Target, a predicted GNAT-family N-acyltransferase from Ignavigranum ruoffiae: MNVSVSFGDQSPIYQDARSIRQTVFVKEQGIDPDIEWDQLDGESYHFVAYLDQTPVATCRLHLDANSSRAHLQRFAVKLEARQQSVGRALLTQMEAWAKDQGIDYIYLSAQQSALPFYLKSNYRQSKEPTFIEAGILHQNLYKSLT

Starting design, a 76-residue minibinder: SYYLSREDIEEILRILRERYGLEVEPDDSGEARAFFYRVLEARKSLPKEVGREALHFVMRYLRRLGIYLFDHHVED

Structure prediction before any mutation:
Amino acid sequence: MNVSVSFGDQSPIYQDARSIRQTVFVKEQGIDPDIEWDQLDGESYHFVAYLDQTPVATCRLHLDANSSRAHLQRFAVKLEARQQSVGRALLTQMEAWAKDQGIDYIYLSAQQSALPFYLKSNYRQSKEPTFIEAGILHQNLYKSLT
Amino acid sequence: SYYLSREDIEEILRILRERYGLEVEPDDSGEARAFFYRVLEARKSLPKEVGREALHFVMRYLRRLGIYLFDHHVED
Repeated sequence: MNVSVSFGDQSPIYQDARSIRQTVFVKEQGIDPDIEWDQLDGESYHFVAYLDQTPVATCRLHLDANSSRAHLQRFAVKLEARQQSVGRALLTQMEAWAKDQGIDYIYLSAQQSALPFYLKSNYRQSKEPTFIEAGILHQNLYKSLT
Repeated sequence: SYYLSREDIEEILRILRERYGLEVEPDDSGEARAFFYRVLEARKSLPKEVGREALHFVMRYLRRLGIYLFDHHVED
């Protein structure tokens, strides 16, 4: 498995990330395109995992302004690549890249079904209350990279 | 970070009305997600491009307050 990263919305890597998100979030999950395409892609790092040159998973990392803290968003694995540890390998390689860039803190809001995945990677639960979004319970998570 | 101040709600509503021609009835709770869902529904009364721009304005305003909706995670 190979992971590539690019900044912004003008690269072939971004086009692969966008295609995966269209398939997983818009088509499969039914997310409103006006919500999915939220104007942050031009200011974010996009990661894409490839199996034999086929793009199969992506995530988006948005660096907080004037900070070493980053928000992990839009983590997607295509249906055909699930149950193959692709998601964990992508997460691990993204974390290694982020640490090398001087990012020292990653945070996200995980839906209930994703909670075991992030807890296994040593993400911690925030003290902030859980919340419901699109009818699904969410938990705020974080991880120090130091 | 669940709740919007009255001042923020009033400012968002003013801009939605003045810039986008959108009237939104806020709920009584001040809860940011409930407010966003009202905007999401109400913007359907606008031309598609204008409704999208109104929605994206509200998303940017919330992000400036540290309120991030829709992180979306489908892994493994």

The site has two parts. The binder's second and third helices lie over an acidic stretch of the target from Asp32 to Leu40. The binder's tail runs along the target strand bearing Arg74, Phe75 and Val77, pairing with it through backbone hydrogen bonds. All structures and binding effects here are computed, and none has been checked by experiment.

The first trial puts lysine in place of Val74 and valine in place of Glu75, and the binder is predicted to hold the target more firmly. Lys74 keeps the strand pairing and still meets target Val24, but trades target Phe25 and Gln29 for the like-charged Arg82. Val75 stays against target Phe75, Ala114 and Phe117 and adds Tyr118. This nonpolar patch plausibly suits valine better than a carboxylate, though the pair alone cannot assign credit. Both replacements enter the running best.

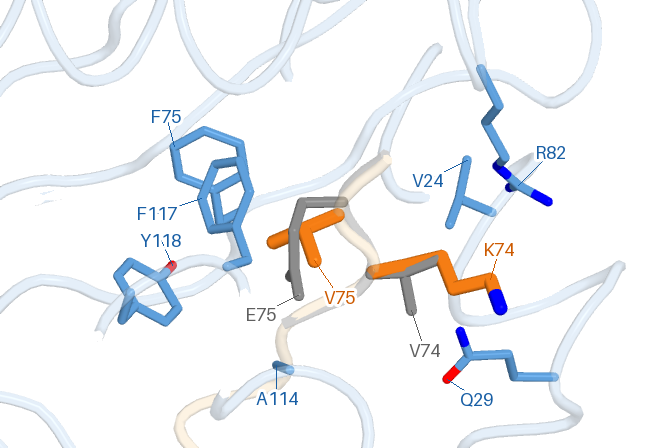
Lysine for Val74 and valine for Glu75 near target Val24, Phe75, Arg82 and Phe117, with old side chains gray, new ones orange and target residues blue. Dashes in these pictures mark polar contacts in a single prediction; a bond that most other predictions lack is treated as absent in the text.

For predicted binding, methionine in place of Phe36 with isoleucine in place of Phe70 is harmful. Met36 gives up the ring's contact with target Ile35, while Ile70 retains its predecessor's partners. Binder Asp71 also loses a backbone hydrogen bond to target Arg74. Either loss could matter, and the pair is dropped.

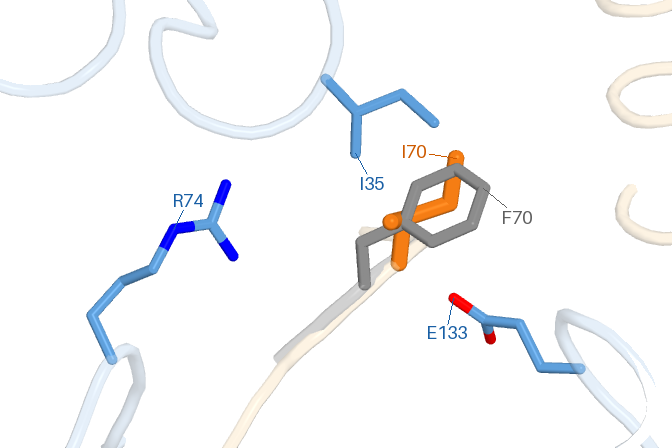
Isoleucine for Phe70, with target Ile35, Arg74 and Glu133.

Next, the binder carries leucine in place of Phe70 and arginine in place of Lys74, and roughly matches the running best in modeled binding. Leu70 still rests against target Ile35 and Glu133. Arg74 of the binder forms a salt bridge with target Glu28 but remains near target Arg82, where repulsion may offset the gain. Neither is kept.

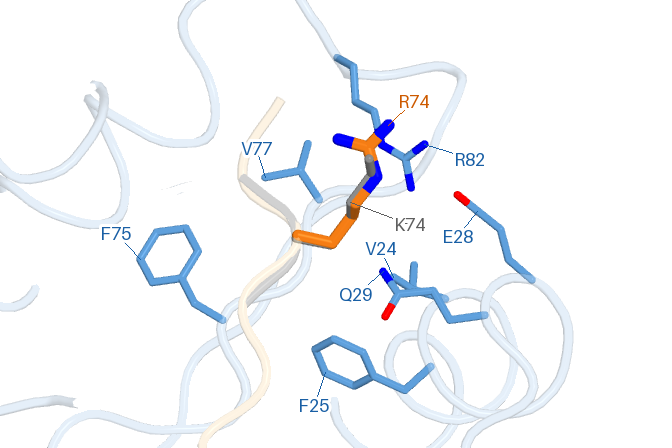
Arginine for Lys74, with target Val24, Glu28 and Arg82.

Consider methionine in place of Tyr68. It leaves predicted binding about the same. Both side chains lean on target His71, which suggests that the ring is not essential to this contact. Tyrosine stays.

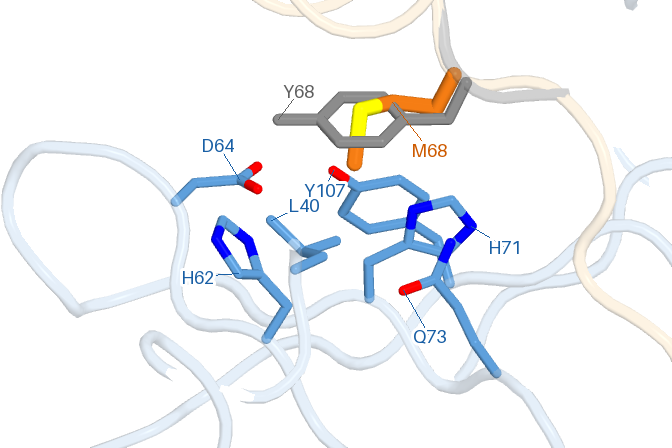
Methionine for Tyr68, with target His71, Gln73 and Tyr107.

With glutamate in place of Tyr37, the binder is expected to grip the target more firmly. The tyrosine only grazed target Glu133 and Ala134, and the glutamate finds no lasting partner. Elsewhere, binder Tyr2 gains a hydrogen bond to target Asn140 and binder Tyr68 reaches target Tyr107, while binder Arg33, Arg63 and Phe70 shed contacts. The binder may settle differently, but the local contacts do not explain the gain. Glu37 is carried forward.

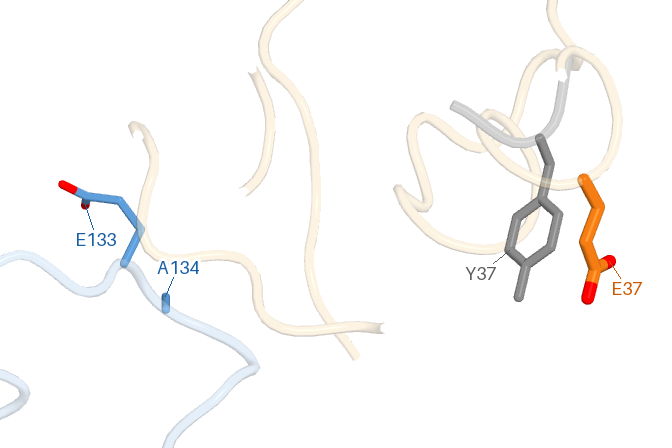
Glutamate for Tyr37, with target Glu133 and Ala134.

Tyrosine in place of Phe36 together with glutamate in place of Leu55 is very harmful to computed binding. The variant cannot be placed reliably on the target, so its contacts are unknown. Phe36 lay against target Ile35 and Leu55 against target Asp34. A hydroxyl beside the first or a negative charge beside the second could be to blame. Both are discarded.

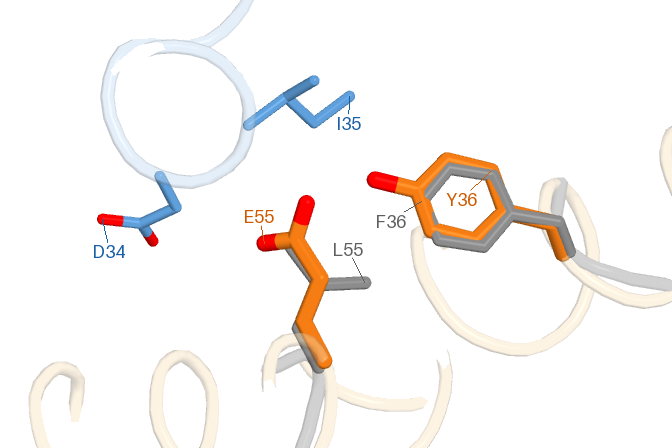
Glutamate for Leu55 and tyrosine for Phe36, laid onto the earlier design's pose beside target Asp34 and Ile35.

A binder carrying alanine in place of Arg43 and phenylalanine in place of Asp76 falls far below the running best in predicted binding. Alanine cannot form the arginine's salt bridges to target Asp32 and Asp34. Phe76 forfeits a hydrogen bond to the backbone of target Gln83 and merely brushes its surroundings. Losing polar anchors in both parts of the site probably explains the drop, and neither replacement is retained.

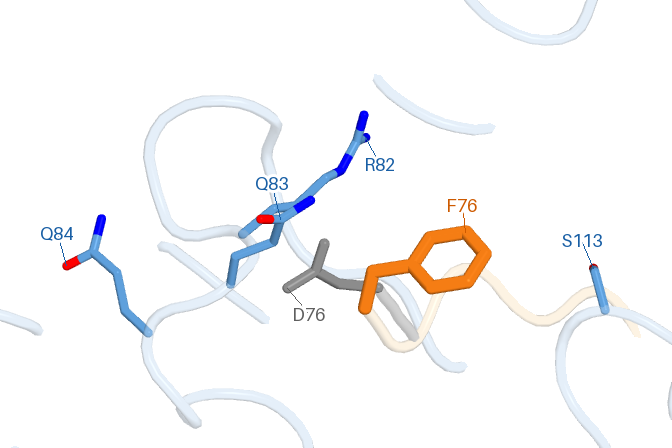
Phenylalanine for Asp76, with target Arg82, Gln83 and Ser113.

Now take glutamine in place of Ser1 with lysine in place of Leu55. The pair badly hurts predicted binding. Again no dependable binding arrangement emerges. Ser1 had no persistent contact, so suspicion falls on position 55, where charges of both signs have now accompanied a steep decline. Leucine may help seat the helix against target Asp34, although it has not been replaced on its own. The running best is unchanged.

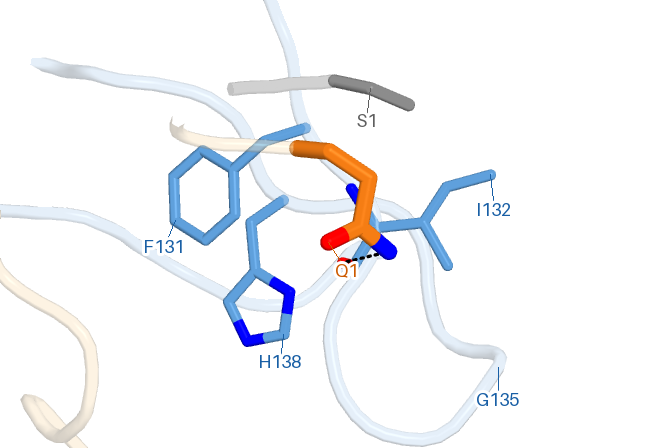
Glutamine for Ser1, with target Phe131, Ile132, Gly135 and His138.

With glutamate back in place of Val75, the modeled binder holds the target less firmly. Glutamate still meets target Phe75, Ala114 and Phe117 but loses Tyr118. This single reversal supports the idea that the patch prefers a nonpolar side chain, and that valine contributed in the first trial. Val75 stays.

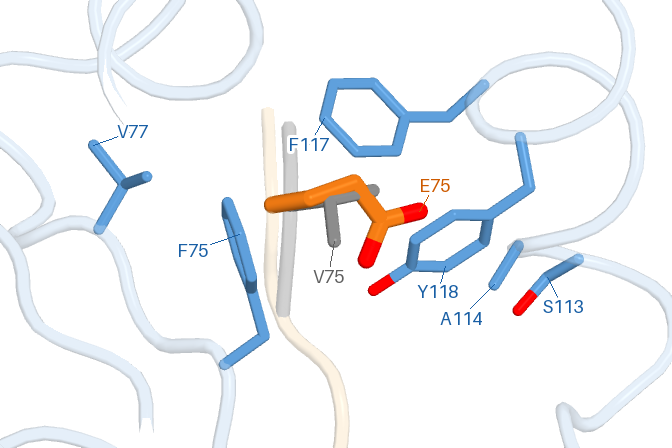
Glutamate for Val75, with target Phe75, Ala114, Phe117 and Tyr118.

For predicted binding, methionine in place of Tyr68 with phenylalanine in place of His72 is beneficial. Phe72 gives up histidine's hydrogen bond to target Glu36, keeps the strand pairing, and adds target Ile35 and Arg74 to its side-chain contacts with Phe25 and Ile31. Met68 extends beyond target His71 and Tyr107 to Leu108, Ser109 and Asn140. Methionine alone made little difference earlier, which points to the nonpolar ring at 72, but the background has since changed and both may contribute. Both join the running best.

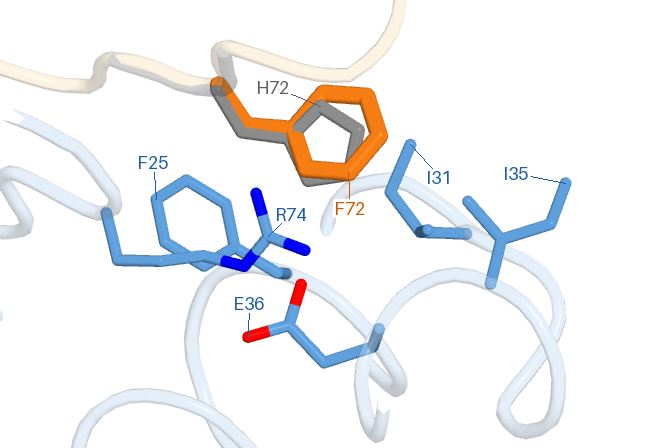
Phenylalanine for His72, with target Phe25, Ile31, Ile35, Glu36 and Arg74.

Carrying phenylalanine in place of Val75, the binder is about level with the running best in computed binding. The ring meets the same target Phe75, Ala114, Phe117 and Tyr118, while binder His73 loses touch with target Phe75. The patch seems to accept extra bulk without rewarding it, and valine remains.

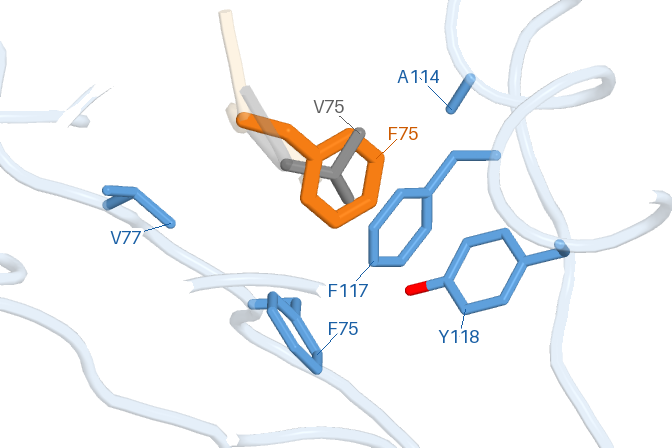
Phenylalanine for Val75, with target Phe75, Ala114, Phe117 and Tyr118.

Consider methionine in place of Arg43 with leucine in place of Phe72. Together they hurt predicted binding severely. Met43 only skims target Asp34, and the salt bridges disappear. Leu72 preserves the strand pairing but no longer reaches target Ile35. Both trials that remove Arg43 fare much worse, suggesting that its charge matters, though each includes another replacement. Arg43 and Phe72 stay.

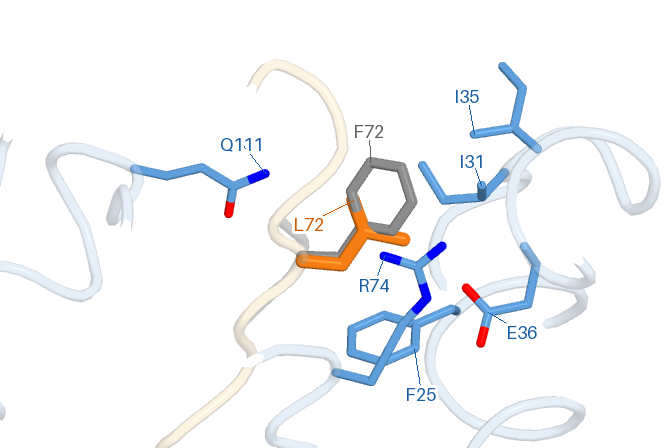
Leucine for Phe72, with target Phe25, Ile31, Ile35 and Arg74.

With asparagine in place of Arg63, the binder is predicted to hold the target less firmly. Arginine's long chain lay against target Leu40, which the shorter asparagine hardly reaches. Binder Asp76 also loses its hydrogen bond to target Gln83. Side-chain length may therefore count here, and arginine is retained.

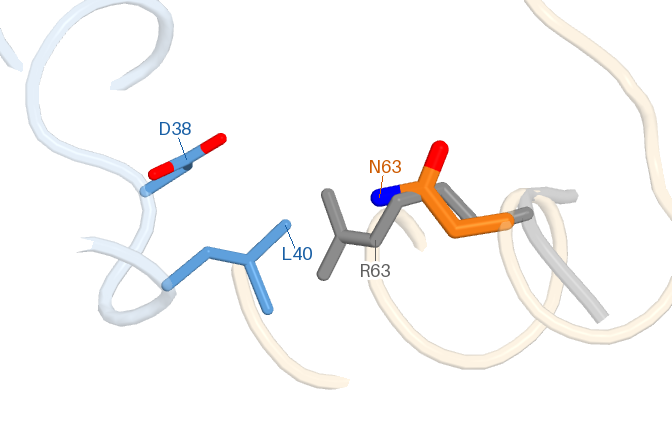
Asparagine for Arg63, with target Asp38 and Leu40.

For modeled binding, tyrosine in place of Lys74 with leucine in place of Val75 is harmful. Tyr74 removes the like-charge pairing with target Arg82 and hydrogen-bonds to target Gln29, while Leu75 keeps valine's partners. These contacts do not explain the decline, although binder Asp76 again lets go of the target Gln83 backbone, a possible cost. The pair is set aside.

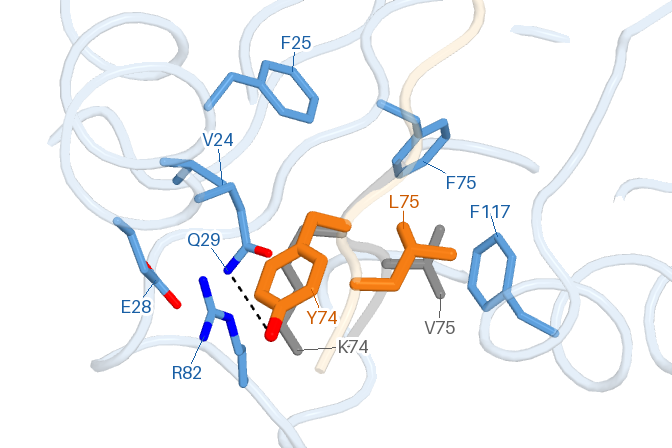
Tyrosine for Lys74 and leucine for Val75, with target Val24, Gln29, Phe75, Arg82 and Phe117.

With methionine in place of His73, the design roughly equals the running best in predicted binding. Histidine's hydrogen bonds to target Tyr118 and the Ser109 backbone vanish, as does the strand pairing of binder Phe72. Methionine instead nestles among target Ala110, Gln111, Ala114 and Tyr118, with a backbone hydrogen bond to target Gln29. The new contacts apparently compensate, but His73 stays.

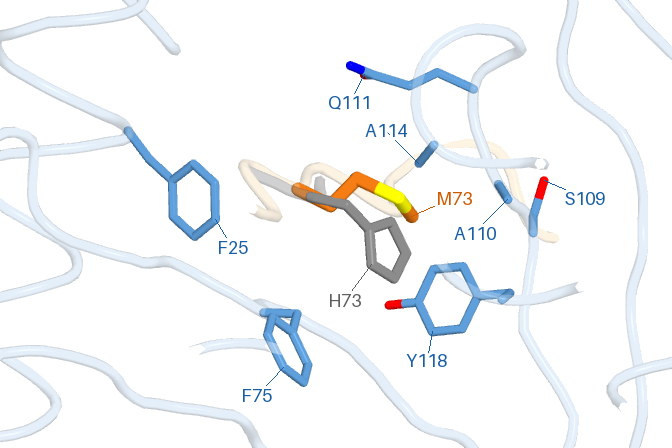
Methionine for His73, with target Ser109, Ala110, Gln111, Ala114 and Tyr118.

Now take asparagine in place of Arg52 with tyrosine in place of Asp71. The pair greatly weakens predicted binding. Asn52 hydrogen-bonds to target Asp34 but removes a positive charge beside it. Tyr71 still touches target His71 and Ser109 but loses aspartate's hydrogen bonds to both, and binder Met68 slips off target Leu108. A large ring may fit this polar spot poorly, though the two effects cannot be separated. Neither is kept.

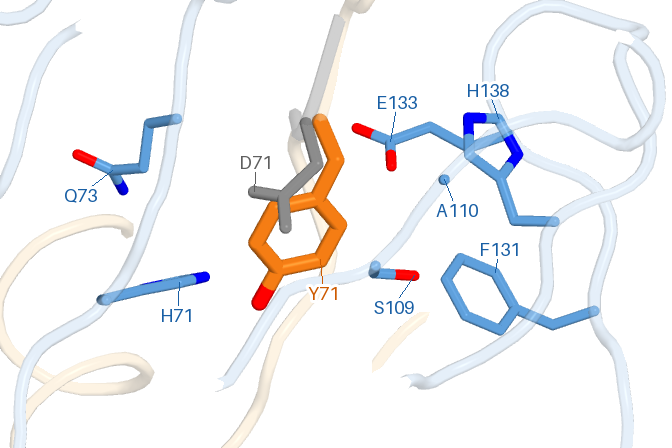
Tyrosine for Asp71, with target His71, Gln73 and Ser109.

With phenylalanine in place of Tyr3, the binder is expected to hold the target about as firmly. Neither ring makes a lasting contact, so the hydroxyl appears to matter little. Tyrosine stays.

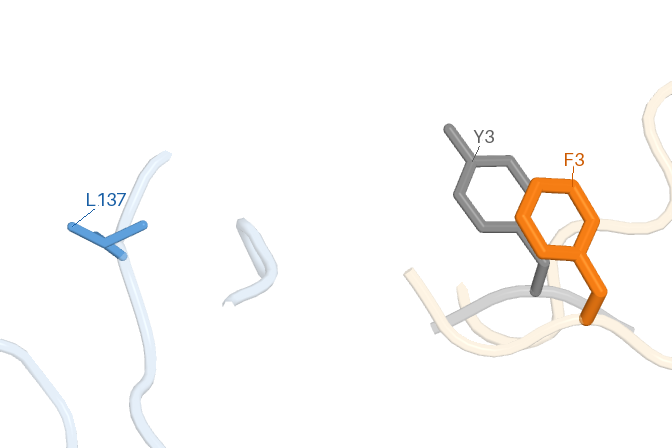
Phenylalanine for Tyr3, with target Leu137.

The best design overall comes from the tenth trial and carries Glu37, Met68, Phe72, Lys74 and Val75. It is predicted to bind far better than the start, with a confidently modeled interface.

Final design: SYYLSREDIEEILRILRERYGLEVEPDDSGEARAFFERVLEARKSLPKEVGREALHFVMRYLRRLGIMLFDFHKVD

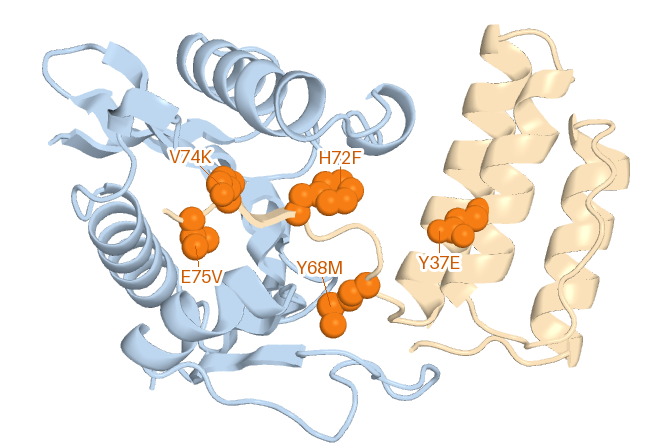
The final complex, with the target pale blue, the binder pale orange and side chains that differ from the start as orange spheres.

The predictions favor a binder whose tail pairs with the target strand at Arg74 to Val77 and fills the nonpolar patches alongside it. On the binder, that means phenylalanine at 72 against target Phe25, Ile31 and Ile35, and a nonpolar residue at 75, where valine suffices and glutamate is worse. Small hydrogen-bonding aspartates are favored at 71 and 76. Position 73 accepts histidine or methionine, 68 methionine or apparently tyrosine, and 74 lysine or apparently arginine.

On the binder's helices, the predictions favor Arg43 facing target Asp32 and Asp34, Phe36 against target Ile35, Leu55 beside target Asp34, and the long Arg63 over target Leu40. Binder His56 and Arg60 hydrogen-bond to target Gln39 but were never varied, and position 37 does better as glutamate despite lacking a partner. The changes to avoid are a shorter side chain at 63 and, on the less certain evidence of paired replacements, a charge at 55, loss of the charge at 43, and bulky rings at 71 or 76.